# Mutating a nanobody against an Actinomycetes DUF4397 protein

The site on this DUF4397 domain-containing protein from Actinomycetes posed a mixed chemical problem. A short helix and its flanking loops presented hydrophobic side chains, while arginine, lysine and backbone polar groups lay close by. A binder had to cover the greasy surface while accommodating those polar neighbors.

Target sequence: MATTLQLERSMPGATMSVQDRHASWAILLDGQEVGHIASDQVFEAQLSPGSHTLQLTSTGKRRSAVRTFSAPDESTVEFRCHSQPIWPLMLMALVLPERWIVLKQR

Starting nanobody (VHH): EVQLVESGGGLVQPGGSLTLSCAASGFTFNIIVMAWYRQAPGKKRELVAGINRDGNTLYMDSVKGRFTISRDNAKNSVYLQMNSLRAEDTAVYYCATLLERDDYLYPVWGQGTLVTVSS

Predicted starting complex, target first:
Amino acid sequence: MATTLQLERSMPGATMSVQDRHASWAILLDGQEVGHIASDQVFEAQLSPGSHTLQLTSTGKRRSAVRTFSAPDESTVEFRCHSQPIWPLMLMALVLPERWIVLKQR
Amino acid sequence: EVQLVESGGGLVQPGGSLTLSCAASGFTFNIIVMAWYRQAPGKKRELVAGINRDGNTLYMDSVKGRFTISRDNAKNSVYLQMNSLRAEDTAVYYCATLLERDDYLYPVWGQGTLVTVSS
């Protein structure tokens, strides 16, 4: 049995940007791009057991926080990601780029 | 919870000045952005100005050069200095904050303060 990562990108909770719904996000595992994830898709990858990092990036420097996590041997580590439910369009210009994409471990 | 207390609204003549204040209380650690919105009768609420923790600001085009937003992080307060006021600036002005909780961003609104610009 293998240690696996499952990452699910859910539909946006609010309709803040049509461009965001169509964007494909790069998946950085341990700082290395390992794939892309579009809205309503699931990404899977095998991991070595131990400590890892996960981050999502998009155009315009938009990104998630970097998440450090532990992957036990023979386990599945689950993450969920989605855009912020963005309130008034102009205010997001004042928000740090790493807060634009939500990335949370389940 | 964050609570917002606004002050400074009133009646002022065209060309005059007014300062709005808004103090945030409660769990203010989570405040990312403080902002002022306004809503004139029969119109949609619109962003006037915003400011983040680093002091970066954002203004709607019609108030640039006339209004200045500032923030006192020690007092968790935001101010709107309004100069060269015009009749079109008449509105209820709302203090708003953009909070982060569990990685989500969402607004908290004040009660609003009326600004009337009339001769």

All structures and binding effects described here were computed rather than measured, so they remain predictions, however plausible. Numbering is sequential along each chain and follows no antibody scheme. Residues belong to the nanobody unless marked as the target's. Each mutant was made from, and compared with, the best design so far, called the incumbent.

## 1. N52R and L105Y

Combining N52R in CDR2 with L105Y in CDR3 ranked worse than the starting design. N52 had hydrogen-bonded to the backbone of target L94. L105 had made a backbone hydrogen bond to target Q84 and rested against target Q84, M92 and V95. The mutant could not be placed reliably; either larger side chain may have fitted poorly.

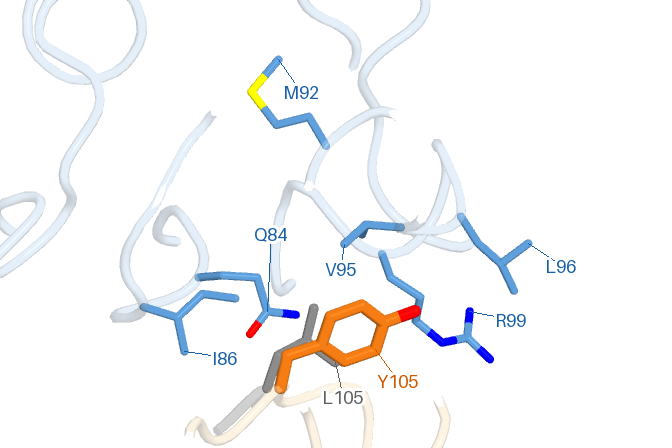
L105Y near target Q84, M92 and V95, with the old side chain in gray, the new one in orange and target residues in blue. In every panel, a dashed line is a polar contact in that particular model; some don't hold up in repeat predictions, and the text doesn't count them.

## 2. I32D and E100P

With I32D in CDR1 and E100P in CDR3, predicted binding was stronger, and this mutant became the incumbent. I32 had only grazed target V95 and R99, whereas D32 lay against target L96. P100 replaced the glutamate's salt bridge to target R99 with a packing contact. Elsewhere, Y37 gained a hydrogen bond to the backbone of target L89, and D102 lost its backbone hydrogen bond to target K104. Proline may have stiffened CDR3 usefully, but this comparison did not separate the mutations.

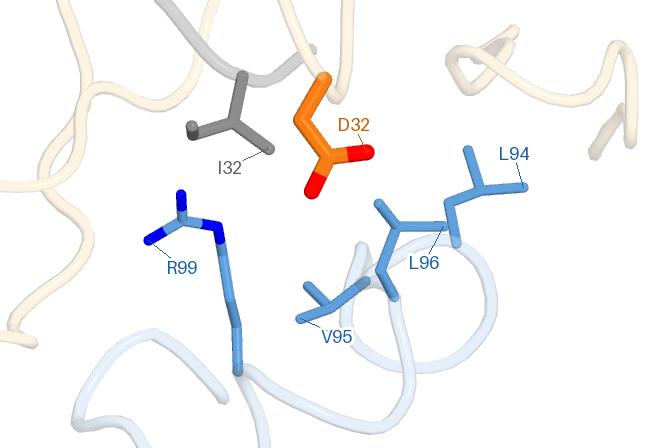
I32D beside target V95, L96 and R99.

## 3. L58F

The calculation disfavored L58F in CDR2. Leucine had contacted target L94, while phenylalanine met target L91 instead. A35 and Y37 lost their hold on target L91, and L47 left target M90, suggesting that the ring displaced its neighbors. D32 gained a salt bridge to target R99, but R53 also approached that like charge.

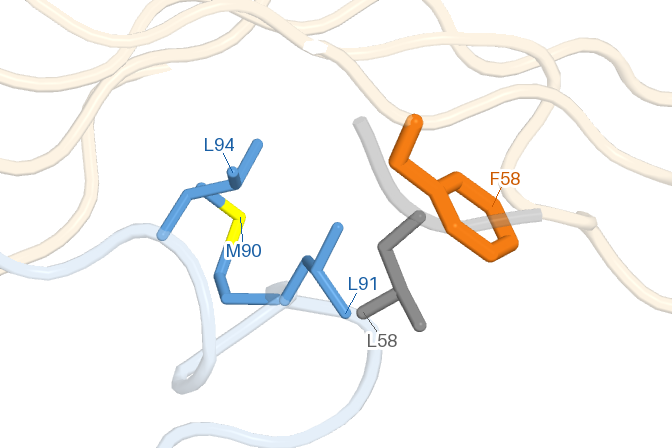
L58F with target M90, L91 and L94.

## 4. D103Q

D103Q in CDR3 was predicted to stabilize the complex and was carried forward. The aspartate's salt bridge to target R67 disappeared, while the backbone hydrogen bond to target Q84 remained. Glutamine settled against target V102 and hydrogen-bonded to the backbone of target L103. Its longer reach and its amide, which can donate hydrogen bonds, probably suited this strand better than a carboxylate did.

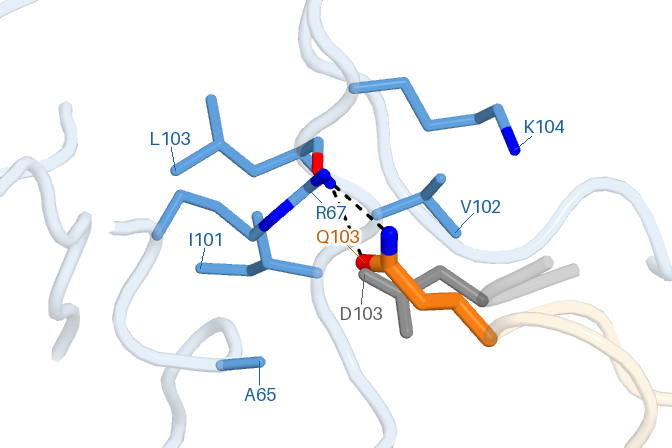
D103Q near target R67, V102 and L103.

## 5. L98M

L98M in CDR3 ranked far worse than the incumbent. Leucine had touched target L91, and methionine extended this to target W87 and P88. However, Y104 lost its packing against target K104, and P107 separated from target L89. In this background, accommodating the longer side chain may have disturbed the rest of the loop.

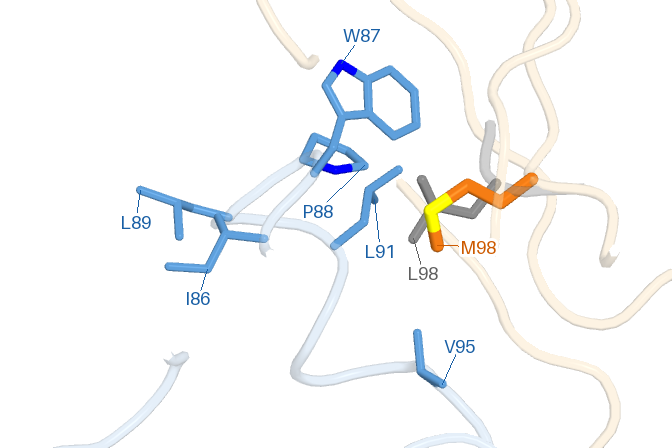
L98M among target W87, P88, L89 and L91.

## 6. D102Y

Predicted binding was much weaker with D102Y in CDR3. Aspartate had formed a salt bridge with target K104, whereas tyrosine found no lasting partner. Y104 also exchanged its packing against that lysine for a hydrogen bond. Loss of the charge pair was the simplest explanation.

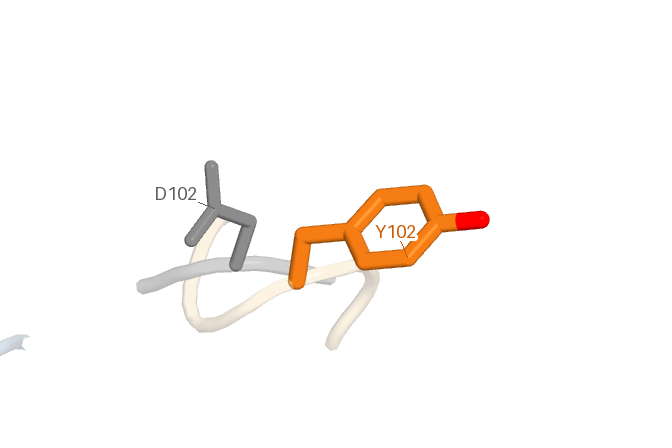
D102Y, with the old binder laid onto the new pose and no target residue close enough to be drawn.

## 7. D32L

The CDR1 mutation D32L underperformed badly in silico. Leucine leaned on target R99, where aspartate had met target L96. The salt bridge from D102 to target K104 vanished, and Y37 shifted from target L91 to target P88. Removing a negative charge near an arginine may have unsettled the wider interface.

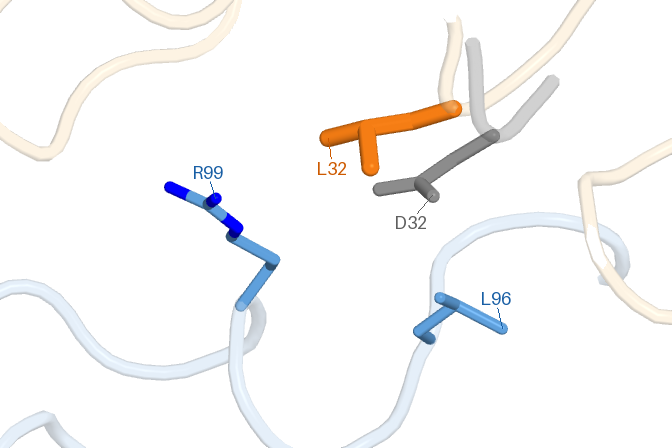
D32L beside target L96 and R99.

## 8. N30S and D32L

Pairing N30S with D32L in CDR1 was strongly disfavored by the calculation. Position 30 had no persistent contact before or after, and L32 gave up the aspartate's contact with target L96 without finding another. Y37, P107 and W109 all lost interactions with target L89. Serine offered no rescue, and D32L alone could have accounted for the result.

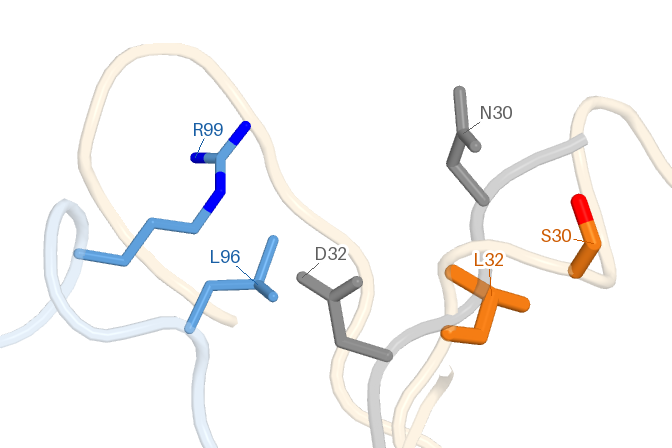
D32L and N30S with target L96 and R99.

## 9. D32L and P100E

D32L together with the CDR3 reversion P100E ranked far worse. L32 again contacted target R99 instead of target L96. E100 kept the proline's packing against target R99 and restored the salt bridge, while P107 lost target L89. A negative charge at position 100 apparently could not substitute for aspartate at position 32.

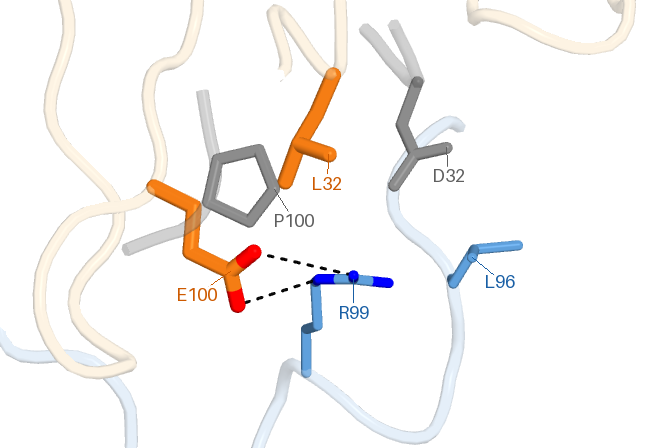
D32L and P100E near target L96 and R99.

## 10. D32I

D32I, which restored the starting residue, was predicted to destabilize the complex greatly. Isoleucine lost the contact with target L96 and only brushed target R99. The hydrogen bond from Y37 to target L89 and the salt bridge from D102 to target K104 also disappeared. This reversion isolated the value of D32 in the incumbent and, like D32L, suggested that a hydrophobic side chain was unsuitable there.

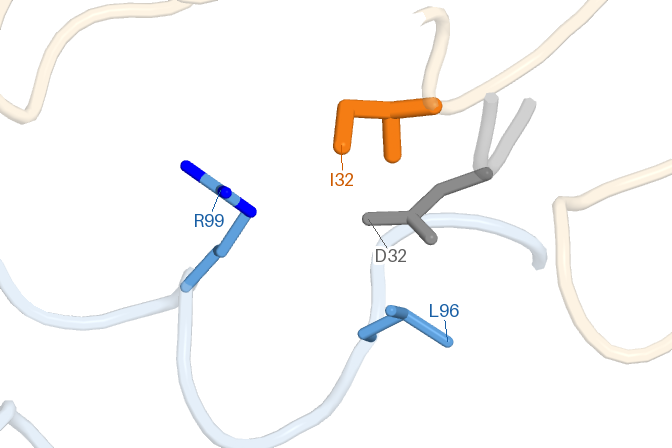
D32I with target L96 and R99.

## 11. L58V and L98M

The mutant carrying L58V in CDR2 and L98M in CDR3 outperformed the incumbent in silico and replaced it. V58 retained target L94 and added target M90. M98 retained target L91 and added target W87 and V95, while L105 gained packing and a backbone hydrogen bond with target W87. Y37 and P107 released target L89, and D32 drew away from target L96.

L98M alone had ranked far worse on the same parent, so valine made the difference when methionine was present. The smaller residue may have let the target helix settle differently against the nanobody. L58V was not tested alone.

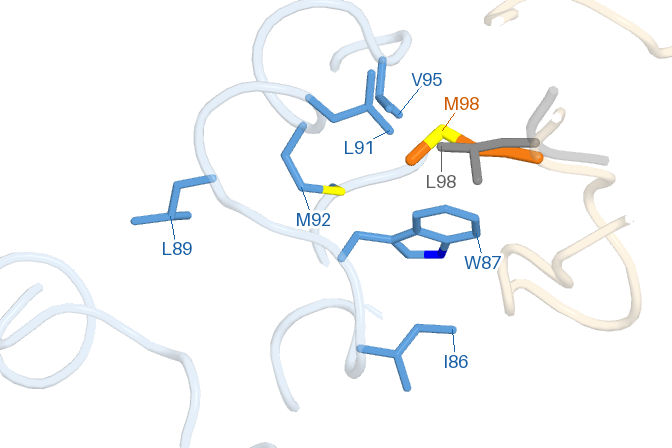
L98M among target W87, L91, M92 and V95.

## 12. P107V

P107V in CDR3 made predicted binding much weaker. Proline had nestled against target I86 and W87, but valine held no consistent contact. A35 also lost target L91, and M98 lost target V95. Hydrophobicity alone seemed insufficient: the proline ring probably supplied both a matching surface and a restrained backbone.

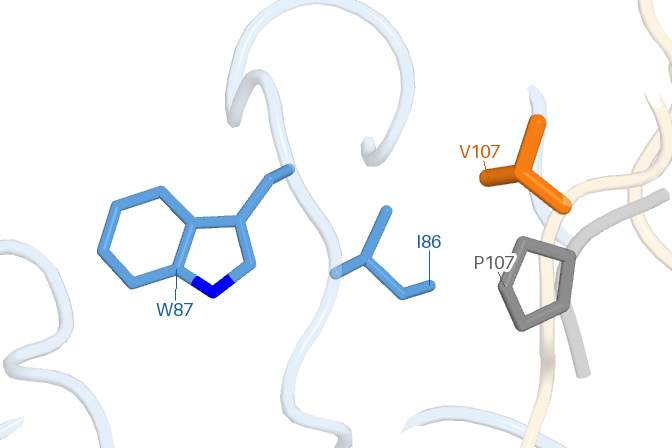
P107V beside target I86 and W87.

## 13. D32N and A35W

The CDR1 pair D32N and A35W ranked far worse. D32 had only skimmed target L94, L96 and R99, while A35 had sat against target L91. No dependable binding geometry emerged for the mutant. Tryptophan plausibly crowded the space occupied by that leucine, although losing the aspartate's charge could also have contributed.

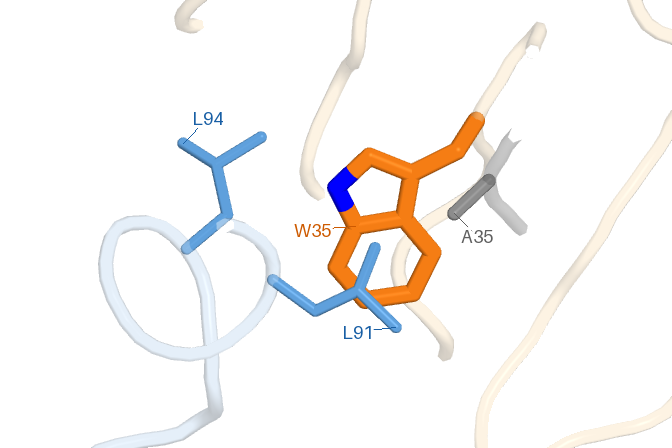
A35W near target L91 and L94.

## 14. G50L and N56D

The calculation strongly disfavored G50L with N56D in CDR2. G50 had lightly touched target L91 and L94, and N56 had just reached target L94. The mutant's placement was too uncertain to assign contacts. Added bulk at the glycine or a new charge beside the hydrophobic helix could have been responsible.

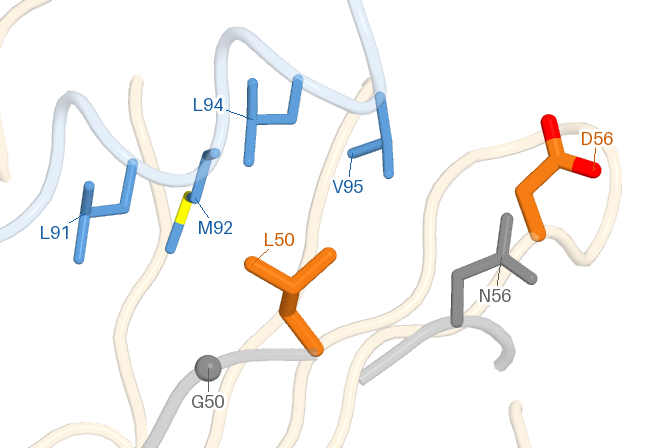
G50L and N56D with target L91, M92, L94 and V95.

## 15. Q103D and Y104G

Q103D and Y104G in CDR3 together underperformed by a wide margin in silico. Q103 had engaged target R67, Q84, V102 and L103. Y104 had hydrogen-bonded to target H82 and lain against target H82, P85, V102 and K104. The mutant yielded no trustworthy complex. Removing the ring probably cost packing, but aspartate had already ranked below glutamine at position 103, so the loss could not be assigned to Y104G alone.

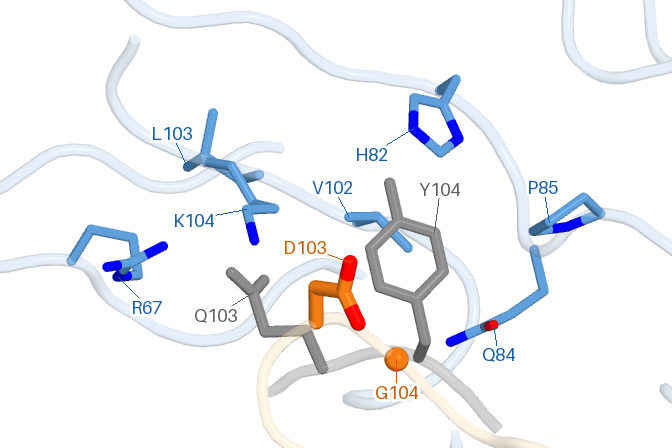
Q103D and Y104G laid onto the earlier design's pose, near target R67, H82, P85 and V102.

## 16. Y59N

Y59N in CDR2 left the ranking essentially unchanged, and the incumbent was retained. Both side chains made only glancing contact with target M90, consistent with a peripheral position.

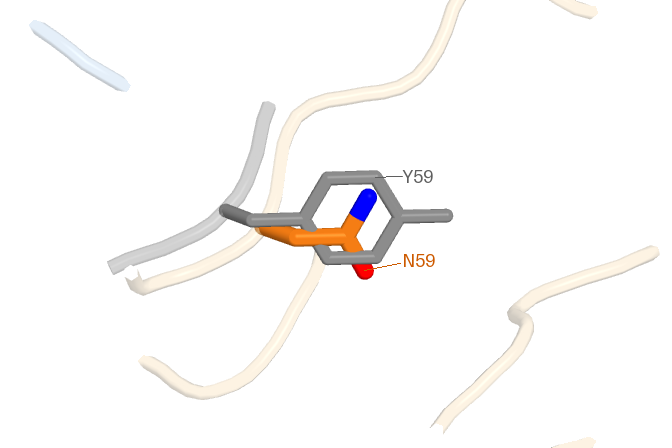
Y59N, with no target residue close enough to be drawn.

## The final design and the target's preferences

The best design was mutant 11, carrying I32D, L58V, L98M, E100P and D103Q. It ranked far better than the starting nanobody, and its interface was predicted with confidence.

Final sequence: EVQLVESGGGLVQPGGSLTLSCAASGFTFNIDVMAWYRQAPGKKRELVAGINRDGNTVYMDSVKGRFTISRDNAKNSVYLQMNSLRAEDTAVYYCATMLPRDQYLYPVWGQGTLVTVSS

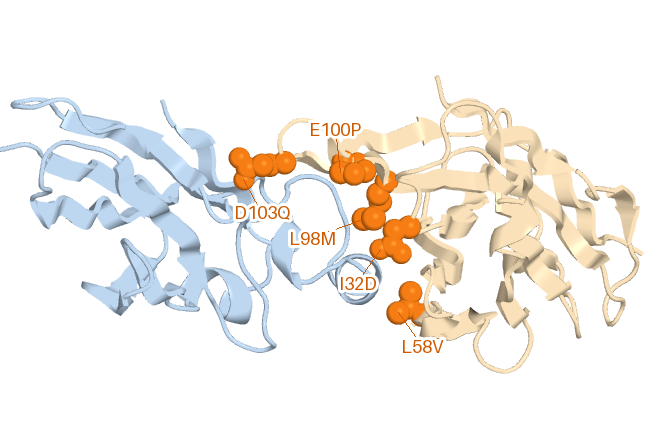
The whole final complex, with the target in pale blue, the binder in pale orange and side chains that differ from the start as orange spheres.

The predictions favored a close-fitting hydrophobic surface around target M90, L91, L94 and V95, built from V33, A35, Y37, L47, V58 and M98, with N52 hydrogen-bonding to the helix backbone. Methionine at position 98 was favored only alongside the compact V58. L105 and the P107 ring covered the target loop around W87.

Along the target's strands, the favored design placed a neutral amide at position 103, an aromatic Y104 against target H82 and P85, and an acidic D102 opposite target K104. Near target R99, it carried D32 and P100. The sparse contacts of D32 did not fully explain its advantage, and the contribution of P100 was never isolated.

The predictions argued against leucine or isoleucine at position 32, phenylalanine at 58, tyrosine at 102 and valine at 107. Paired mutations also cautioned, less conclusively, against added bulk at positions 35, 50, 52 and 105 and against removing the Y104 ring.